Scientist: What is the target, and where does the binder sit?

Colleague: It is the omega subunit of DNA-directed RNA polymerase from an Actinomycetota bacterium. The binder, a nanobody, covers parts of its helices, a strand and nearby loops. Structures and outcomes all come from computer prediction, with nothing measured in a lab.

Scientist: I number each chain sequentially, without an antibody scheme.

The target is: MSEKLEGIVSPSIDNLLNVVPSKYELVMVASKRARQINEYYSSLQDGSLFNNVGPLVDAYPEEKPLTIALKEIDQSKLQVTPAE

The starting nanobody is: QVQLVETGGGLVQPGGSLRLSCAASGFTISEYPIGWARQVPGKGLEWVSYILDAGIVSYQDSVKGRFTISRDNAKSTVYLQMNSLKPEDTAVYYCATGFGLPGRRIIISSWGQGTQVTVSS

Backbone model:
Amino acid sequence: MSEKLEGIVSPSIDNLLNVVPSKYELVMVASKRARQINEYYSSLQDGSLFNNVGPLVDAYPEEKPLTIALKEIDQSKLQVTPAE
Amino acid sequence: QVQLVETGGGLVQPGGSLRLSCAASGFTISEYPIGWARQVPGKGLEWVSYILDAGIVSYQDSVKGRFTISRDNAKSTVYLQMNSLKPEDTAVYYCATGFGLPGRRIIISSWGQGTQVTVSS
Repeated sequence: MSEKLEGIVSPSIDNLLNVVPSKYELVMVASKRARQINEYYSSLQDGSLFNNVGPLVDAYPEEKPLTIALKEIDQSKLQVTPAE
Repeated sequence: QVQLVETGGGLVQPGGSLRLSCAASGFTISEYPIGWARQVPGKGLEWVSYILDAGIVSYQDSVKGRFTISRDNAKSTVYLQMNSLKPEDTAVYYCATGFGLPGRRIIISSWGQGTQVTVSS
């Protein structure tokens, strides 16, 4: 099943930077979420218990985890807090 | 053996505040996503807020700006500070680890027995 080619194909950089003000932090956050989403899907296929959080936004099963992570940031589902 | 125990629920008037606590044992809370889901009367289970990683948290749109999630790793405790409470926040709140939304059903890997929060005039 093909994905929709119209609409949000690439989140606005301005919106992403409102949530994550540093481009380096934005990449790190998106990468970490993408890995968690990928691990969540792997756990579903294995039928194993999992300690991961799947997509926080509507997502098609064939969407790449990084795309889903960027949608989460664009829809303000994630907040970056001062860590450490 | 993973155990999660929620406390801090109660009856509060609209506009009030409550702080929920989740005592965790059997795992290191800093290594796993952990957060809160709630069972809303007549609407089912919905996620509320999670600590996904160091420095990364999530909030459902309906609670953003009013609820604050935090944790104390030394005490193995997760907190949910709930301010500006509304009647629609009435629910049983569960501390929970990993979850997903396969189809329209939420699945939670581990959760506690829950704590009742009632917001009523």

What does Ser109Trp do in CDR3?

Colleague: It is predicted to be very damaging. Ser109 hydrogen-bonds to the backbone of target Phe50. Tryptophan may be unable to replace that bond, but the mutant has no reliable docking to inspect.

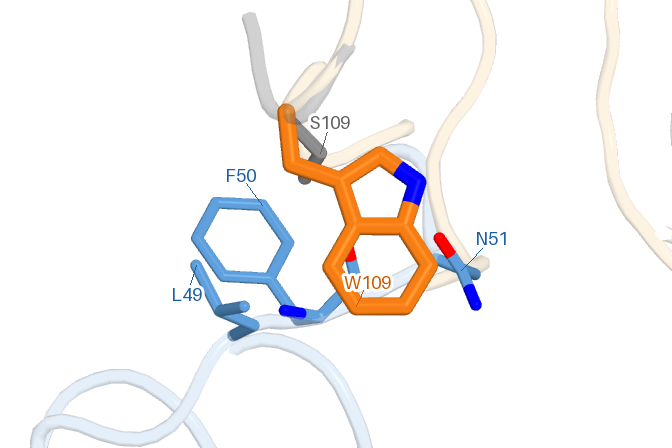
Ser109Trp overlaid on the parent's pose near target Leu49, Phe50 and Asn51, with the old side chain gray, the new orange and target residues blue. The close-ups each come from a single predicted structure, whose polar contacts are dashed; the discussion ignores those that don't recur across predictions.

Scientist: What about Tyr32Leu, Gly55Thr and Ser58Asp together?

Colleague: That mutant underperforms badly in silico. In the parent sequence, CDR1's Tyr32 rests against target Asn51, while in CDR2, Gly55 shares a backbone hydrogen bond with target Thr81 and Ser58 only grazes the surface. The new placement is uncertain, and no single mutation can be blamed.

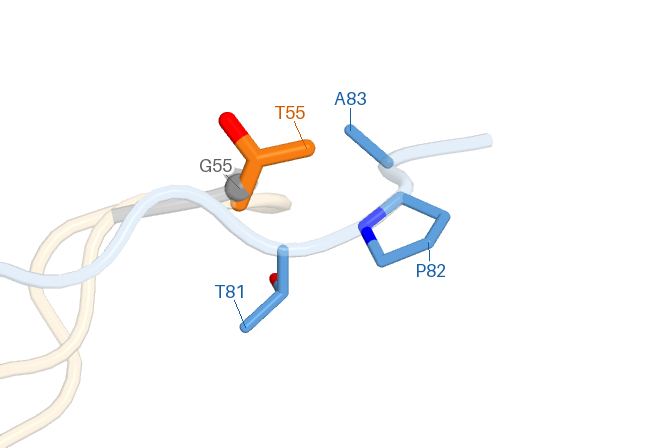
Gly55Thr overlaid on the parent's pose beside target Thr81, Pro82 and Ala83.

Scientist: And Gly55Arg?

Colleague: It is predicted to bind better and enters the parent sequence. Arginine keeps glycine's backbone bond and adds further hydrogen bonding to target Thr81, contact with target Ala83 and a salt bridge to target Glu25. Its length and positive charge probably let it reach an acidic partner that glycine leaves unused.

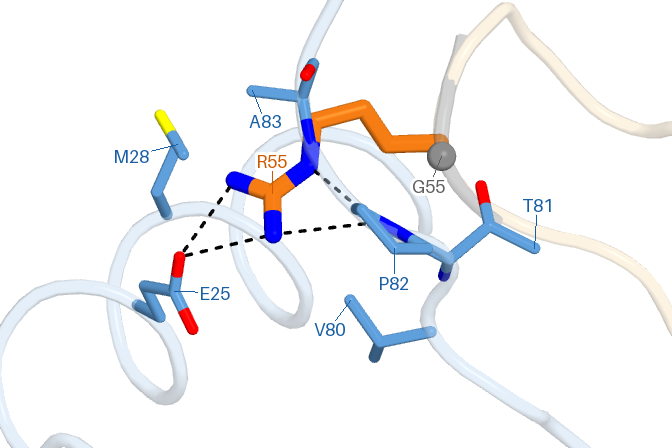
Gly55Arg with target Glu25, Met28, Thr81 and Ala83.

Scientist: How do Ser58Asp and Tyr59Val fare in CDR2?

Colleague: They are computed to be strongly unfavorable. Both original residues only brush the target around its Lys77, and the mutant has no dependable pose, so the contacts leave the loss unexplained.

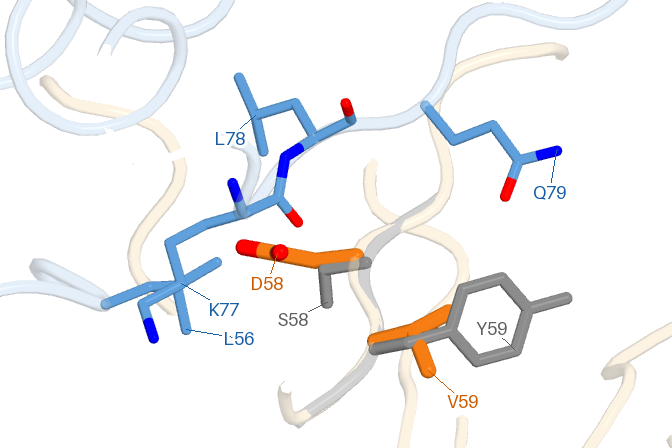
Ser58Asp and Tyr59Val overlaid on the parent's pose near target Leu56, Lys77, Leu78 and Gln79.

Scientist: Suppose Ser58Ala is paired with Ser109Trp?

Colleague: The pair is predicted to be advantageous, and both carry forward. Ala58 stays as marginal as serine, while Trp109 trades the hydrogen bond for hydrophobic contact with target Leu49 and Phe50. Since tryptophan fared so poorly earlier, context seems to matter, through Arg55, Ala58 or both.

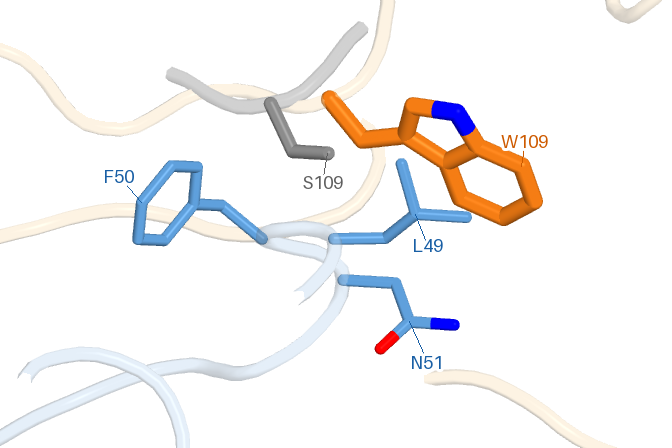
Ser109Trp beside target Leu49, Phe50 and Asn51.

Scientist: What happens with Tyr32Gln?

Colleague: It is predicted to be tolerated, with no clear gain, so the parent sequence stands. Glutamine lies against target Asn51 as tyrosine does, suggesting that the ring is dispensable. Binder Phe99 also picks up contact with target Leu56.

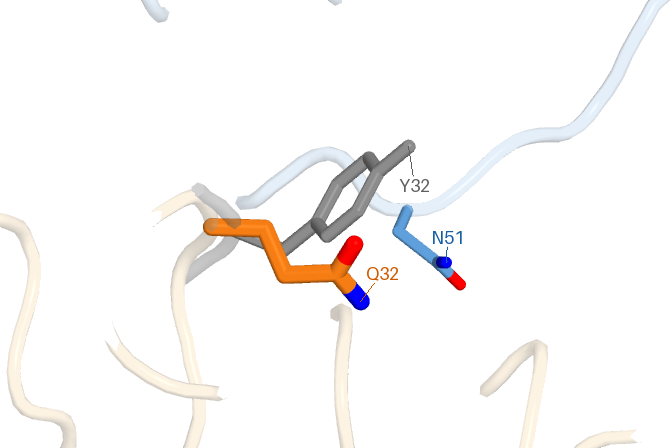
Tyr32Gln beside target Asn51.

Scientist: Take Asp53Arg and Val57Tyr in CDR2, with Leu101Ala in CDR3.

Colleague: Together they are predicted to be very harmful. In the parent sequence, Asp53 forms a salt bridge with target Lys32, Val57 pairs its backbone with target Gln79, and Leu101 leans on target Pro55 and Leu56. The charge reversal could repel that lysine, but the mutant's position is unresolved and the three effects cannot be separated.

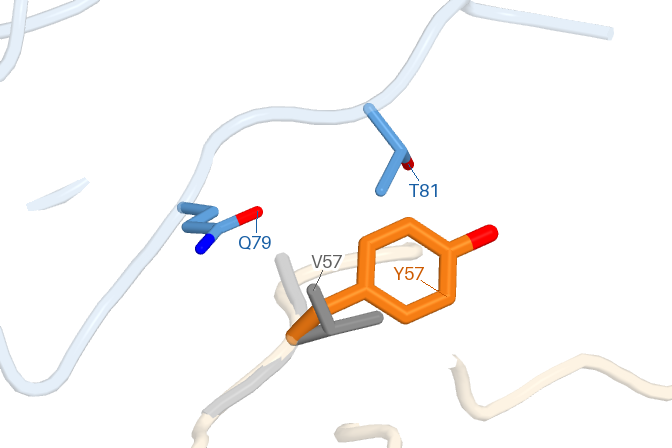
Val57Tyr overlaid on the parent's pose near target Gln79 and Thr81.

Scientist: What about Ala54Pro in CDR2, with Leu101Pro and Ile107Gly in CDR3?

Colleague: This mutant outperforms in silico and becomes the parent sequence. Pro54 keeps alanine's backbone hydrogen bond to target Thr81. Pro101 retains target Pro55 and exchanges target Leu56 for Tyr40. Gly107 gives up target Phe50, which binder Ile108 now meets. The prolines may stiffen their loops, though the credit belongs to the whole set.

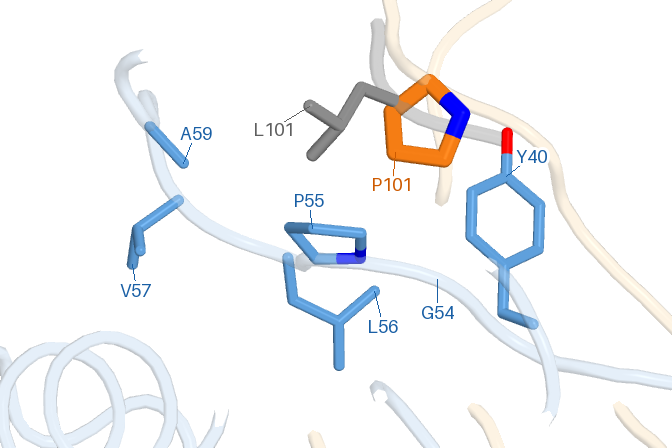
Leu101Pro with target Tyr40, Gly54, Pro55 and Leu56.

Scientist: And Thr97Val, at the base of CDR3?

Colleague: It is predicted to bind worse. Threonine skims target Asn51 and Asn52, whereas valine makes no lasting contact. Binder Phe99 loses its backbone bonds to target Asn52 and Gly54, and binder Ile108 leaves target Phe50, so the loop may have shifted.

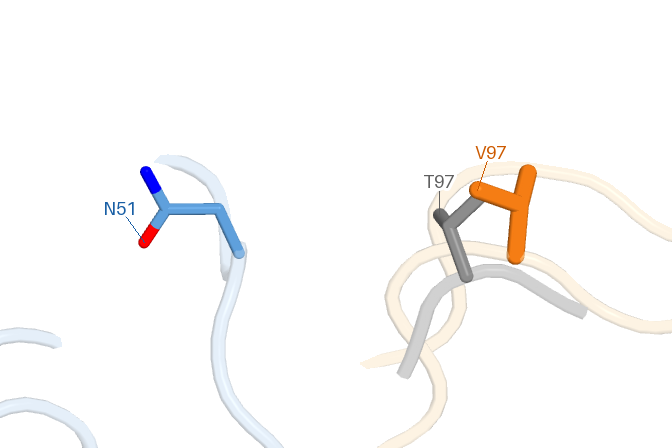
Thr97Val near target Asn51.

Scientist: How does Thr97Asp compare?

Colleague: It is computed to be unfavorable relative to the parent sequence. Aspartate gains a hydrogen bond to target Asn51, but binder Trp109 loses touch with that residue, as does binder Arg55 with target Met28. A local gain can apparently cost contacts elsewhere.

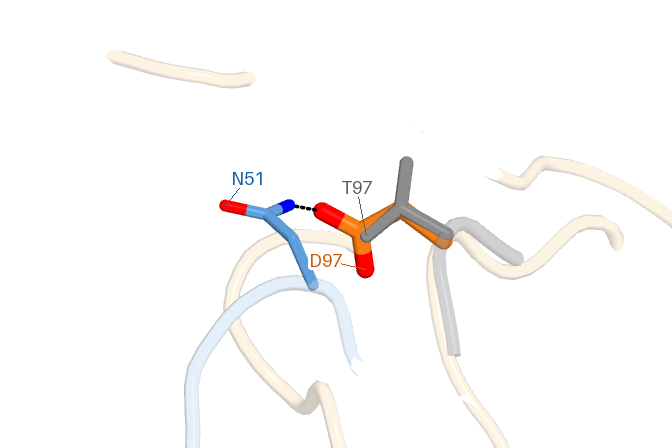
Thr97Asp near target Asn51.

Scientist: What of Pro33Tyr in CDR1, with Leu52Gln and Ala58Asn in CDR2?

Colleague: The combination is predicted to be severely damaging, with no trustworthy pose. Pro33 and Ala58 are peripheral in the parent sequence, but Leu52 nestles against target Arg33 and Val53, and its backbone bonds to target Gln36. Polar glutamine might suit that spot poorly, though this mutant does not isolate it.

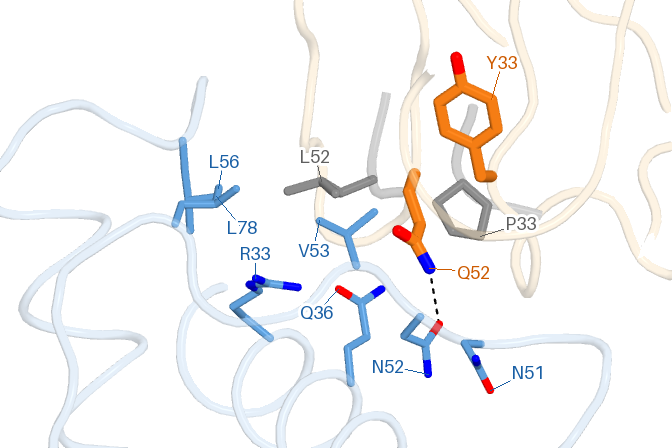
Leu52Gln and Pro33Tyr with target Arg33, Gln36, Asn51 and Val53.

Scientist: And Leu52Ile with Tyr59Lys?

Colleague: They are predicted to bind much worse. Ile52 keeps target Val53 but loses target Arg33 and Gln36. Lys59 preserves tyrosine's backbone bond with target Lys77 and hydrogen-bonds to target Gln79, which tyrosine rests against. Binder Phe99's backbone bonds also vanish, suggesting a wider disturbance.

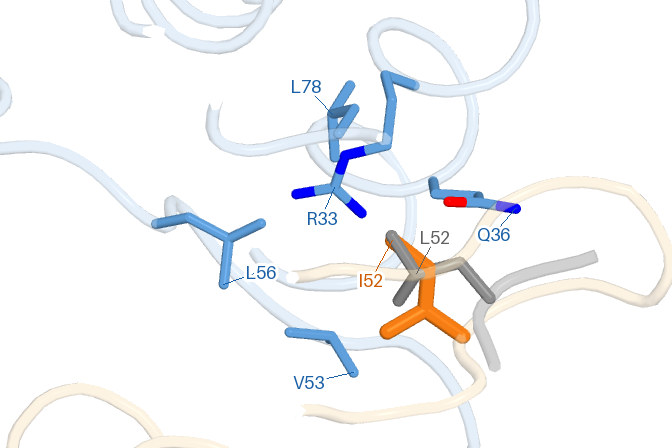
Leu52Ile with target Arg33, Gln36 and Val53.

Scientist: What does Leu52Ile do alone?

Colleague: It underperforms by a wide margin in silico, so it is enough by itself for a large loss. Here isoleucine keeps target Arg33 but loses target Val53 and the bond to target Gln36. The two side chains are isomers, which points to shape: isoleucine branches closer to the backbone.

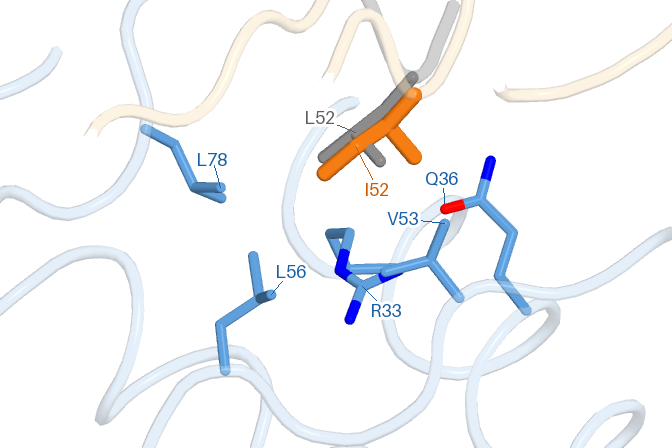
Leu52Ile alone, with target Arg33, Gln36 and Val53.

Scientist: How about Phe99Asn in CDR3?

Colleague: It is predicted to be harmful. Asparagine touches target Val53, but the backbone bonds to target Asn52 and Gly54 disappear, and binder Pro101 leaves target Pro55. Phenylalanine may hold the loop where its backbone can pair.

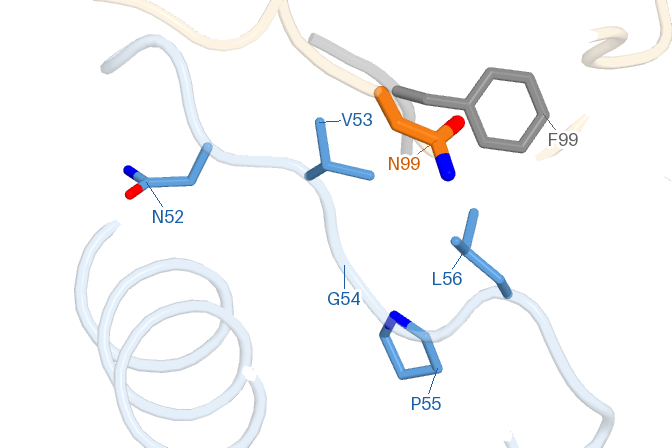
Phe99Asn with target Asn52, Val53, Gly54 and Pro55.

Scientist: And Phe99His?

Colleague: Histidine is computed to be unfavorable too. It has no persistent target contact, the same backbone bonds go, and binder Pro101 and Ile108 lose target Pro55 and Phe50, respectively. A smaller, more polar ring seems an inadequate substitute.

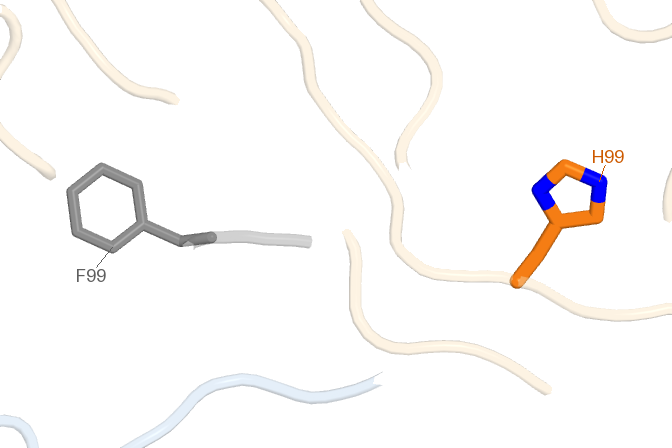
Phe99His with the parent overlaid on the new pose and no target residue near enough to draw.

Scientist: What does Thr97Lys do?

Colleague: It is predicted to be harmless but no improvement, so threonine stays. Lysine hydrogen-bonds to target Asn51 without costing other contacts. Aspartate also bonds there yet fares worse, so sparing the rest of the interface may matter more than that bond.

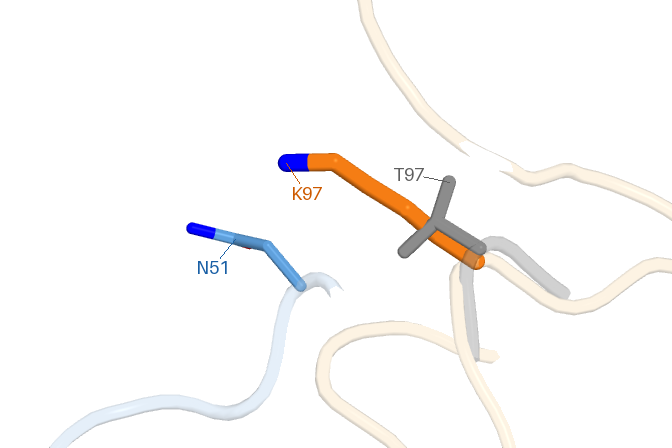
Thr97Lys near target Asn51.

Scientist: What about Leu52Met?

Colleague: It is predicted to be highly damaging. No convincing pose replaces leucine's fit against target Arg33 and Val53. Methionine is also hydrophobic, but longer and unbranched, which again suggests that shape matters.

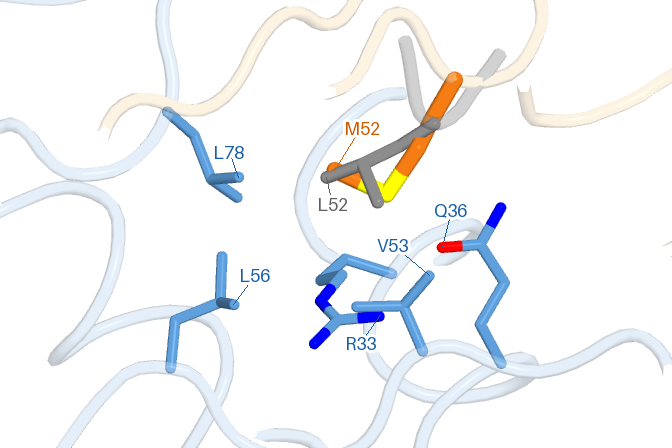
Leu52Met with target Arg33, Gln36 and Val53.

Scientist: And Arg55Ala and Ile56Gly in CDR2, with Ser110Arg in CDR3?

Colleague: That mutant is predicted to bind far worse and cannot be placed reliably. It removes the arginine that pairs with target Glu25 and the isoleucine lying among target Met28, Val29, Lys32 and Leu78. Ser110 has no stable contact to lose. The two truncations are plausible causes, but none of the mutations is isolated.

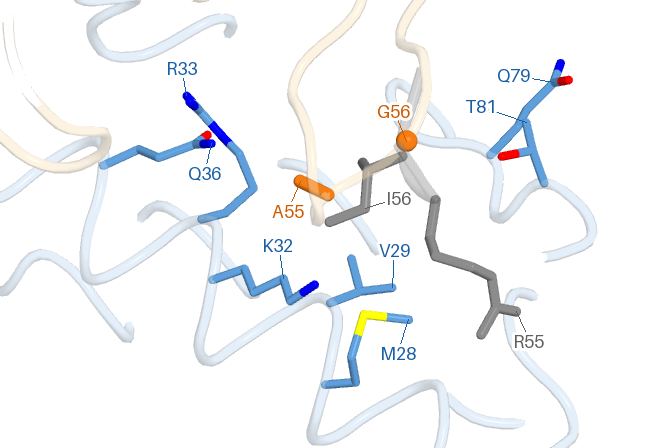
Arg55Ala and Ile56Gly overlaid on the parent's pose near target Met28, Val29, Lys32 and Thr81.

Scientist: Which design comes out best overall?

Colleague: The one carrying Ala54Pro, Gly55Arg, Ser58Ala, Leu101Pro, Ile107Gly and Ser109Trp. It is predicted to bind far better than the start, with a confidently modelled interface.

Its sequence is: QVQLVETGGGLVQPGGSLRLSCAASGFTISEYPIGWARQVPGKGLEWVSYILDPRIVAYQDSVKGRFTISRDNAKSTVYLQMNSLKPEDTAVYYCATGFGPPGRRIGIWSWGQGTQVTVSS

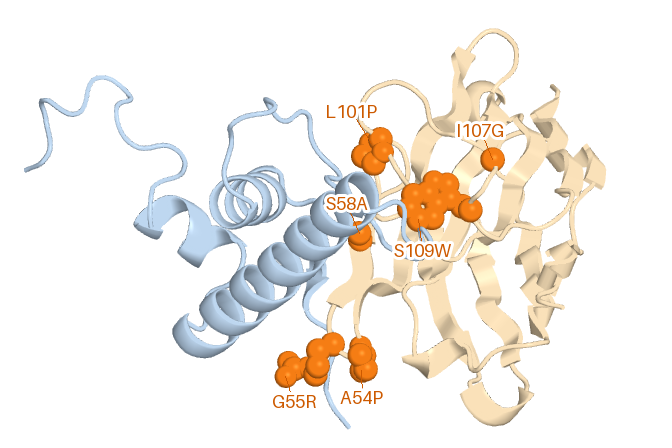
The final complex, with the target pale blue, the binder pale orange and side chains that differ from the start as orange spheres.

Scientist: So what does this target want from a binder?

Colleague: The predictions favor a CDR2 that pairs its backbone with the target from Lys77 to Thr81. Binder position 52 prefers leucine against target Arg33 and Val53, and position 55 benefits from arginine reaching target Glu25. Hydrophobic Ile56 and acidic Asp53, facing target Lys32, look worth keeping, though neither is changed alone. The framework's Asp61 adds a salt bridge to target Lys77.

In CDR3, the predictions favor Phe99, its backbone bonded to target Asn52 and Gly54. Pro101 beside target Tyr40 and Pro55, and Trp109, finally beside target Asn51, have support only in combinations. Binder position 32 accepts glutamine and 97 accepts lysine. The predictions argue against isoleucine or methionine at 52, asparagine or histidine at 99, and valine or aspartate at 97.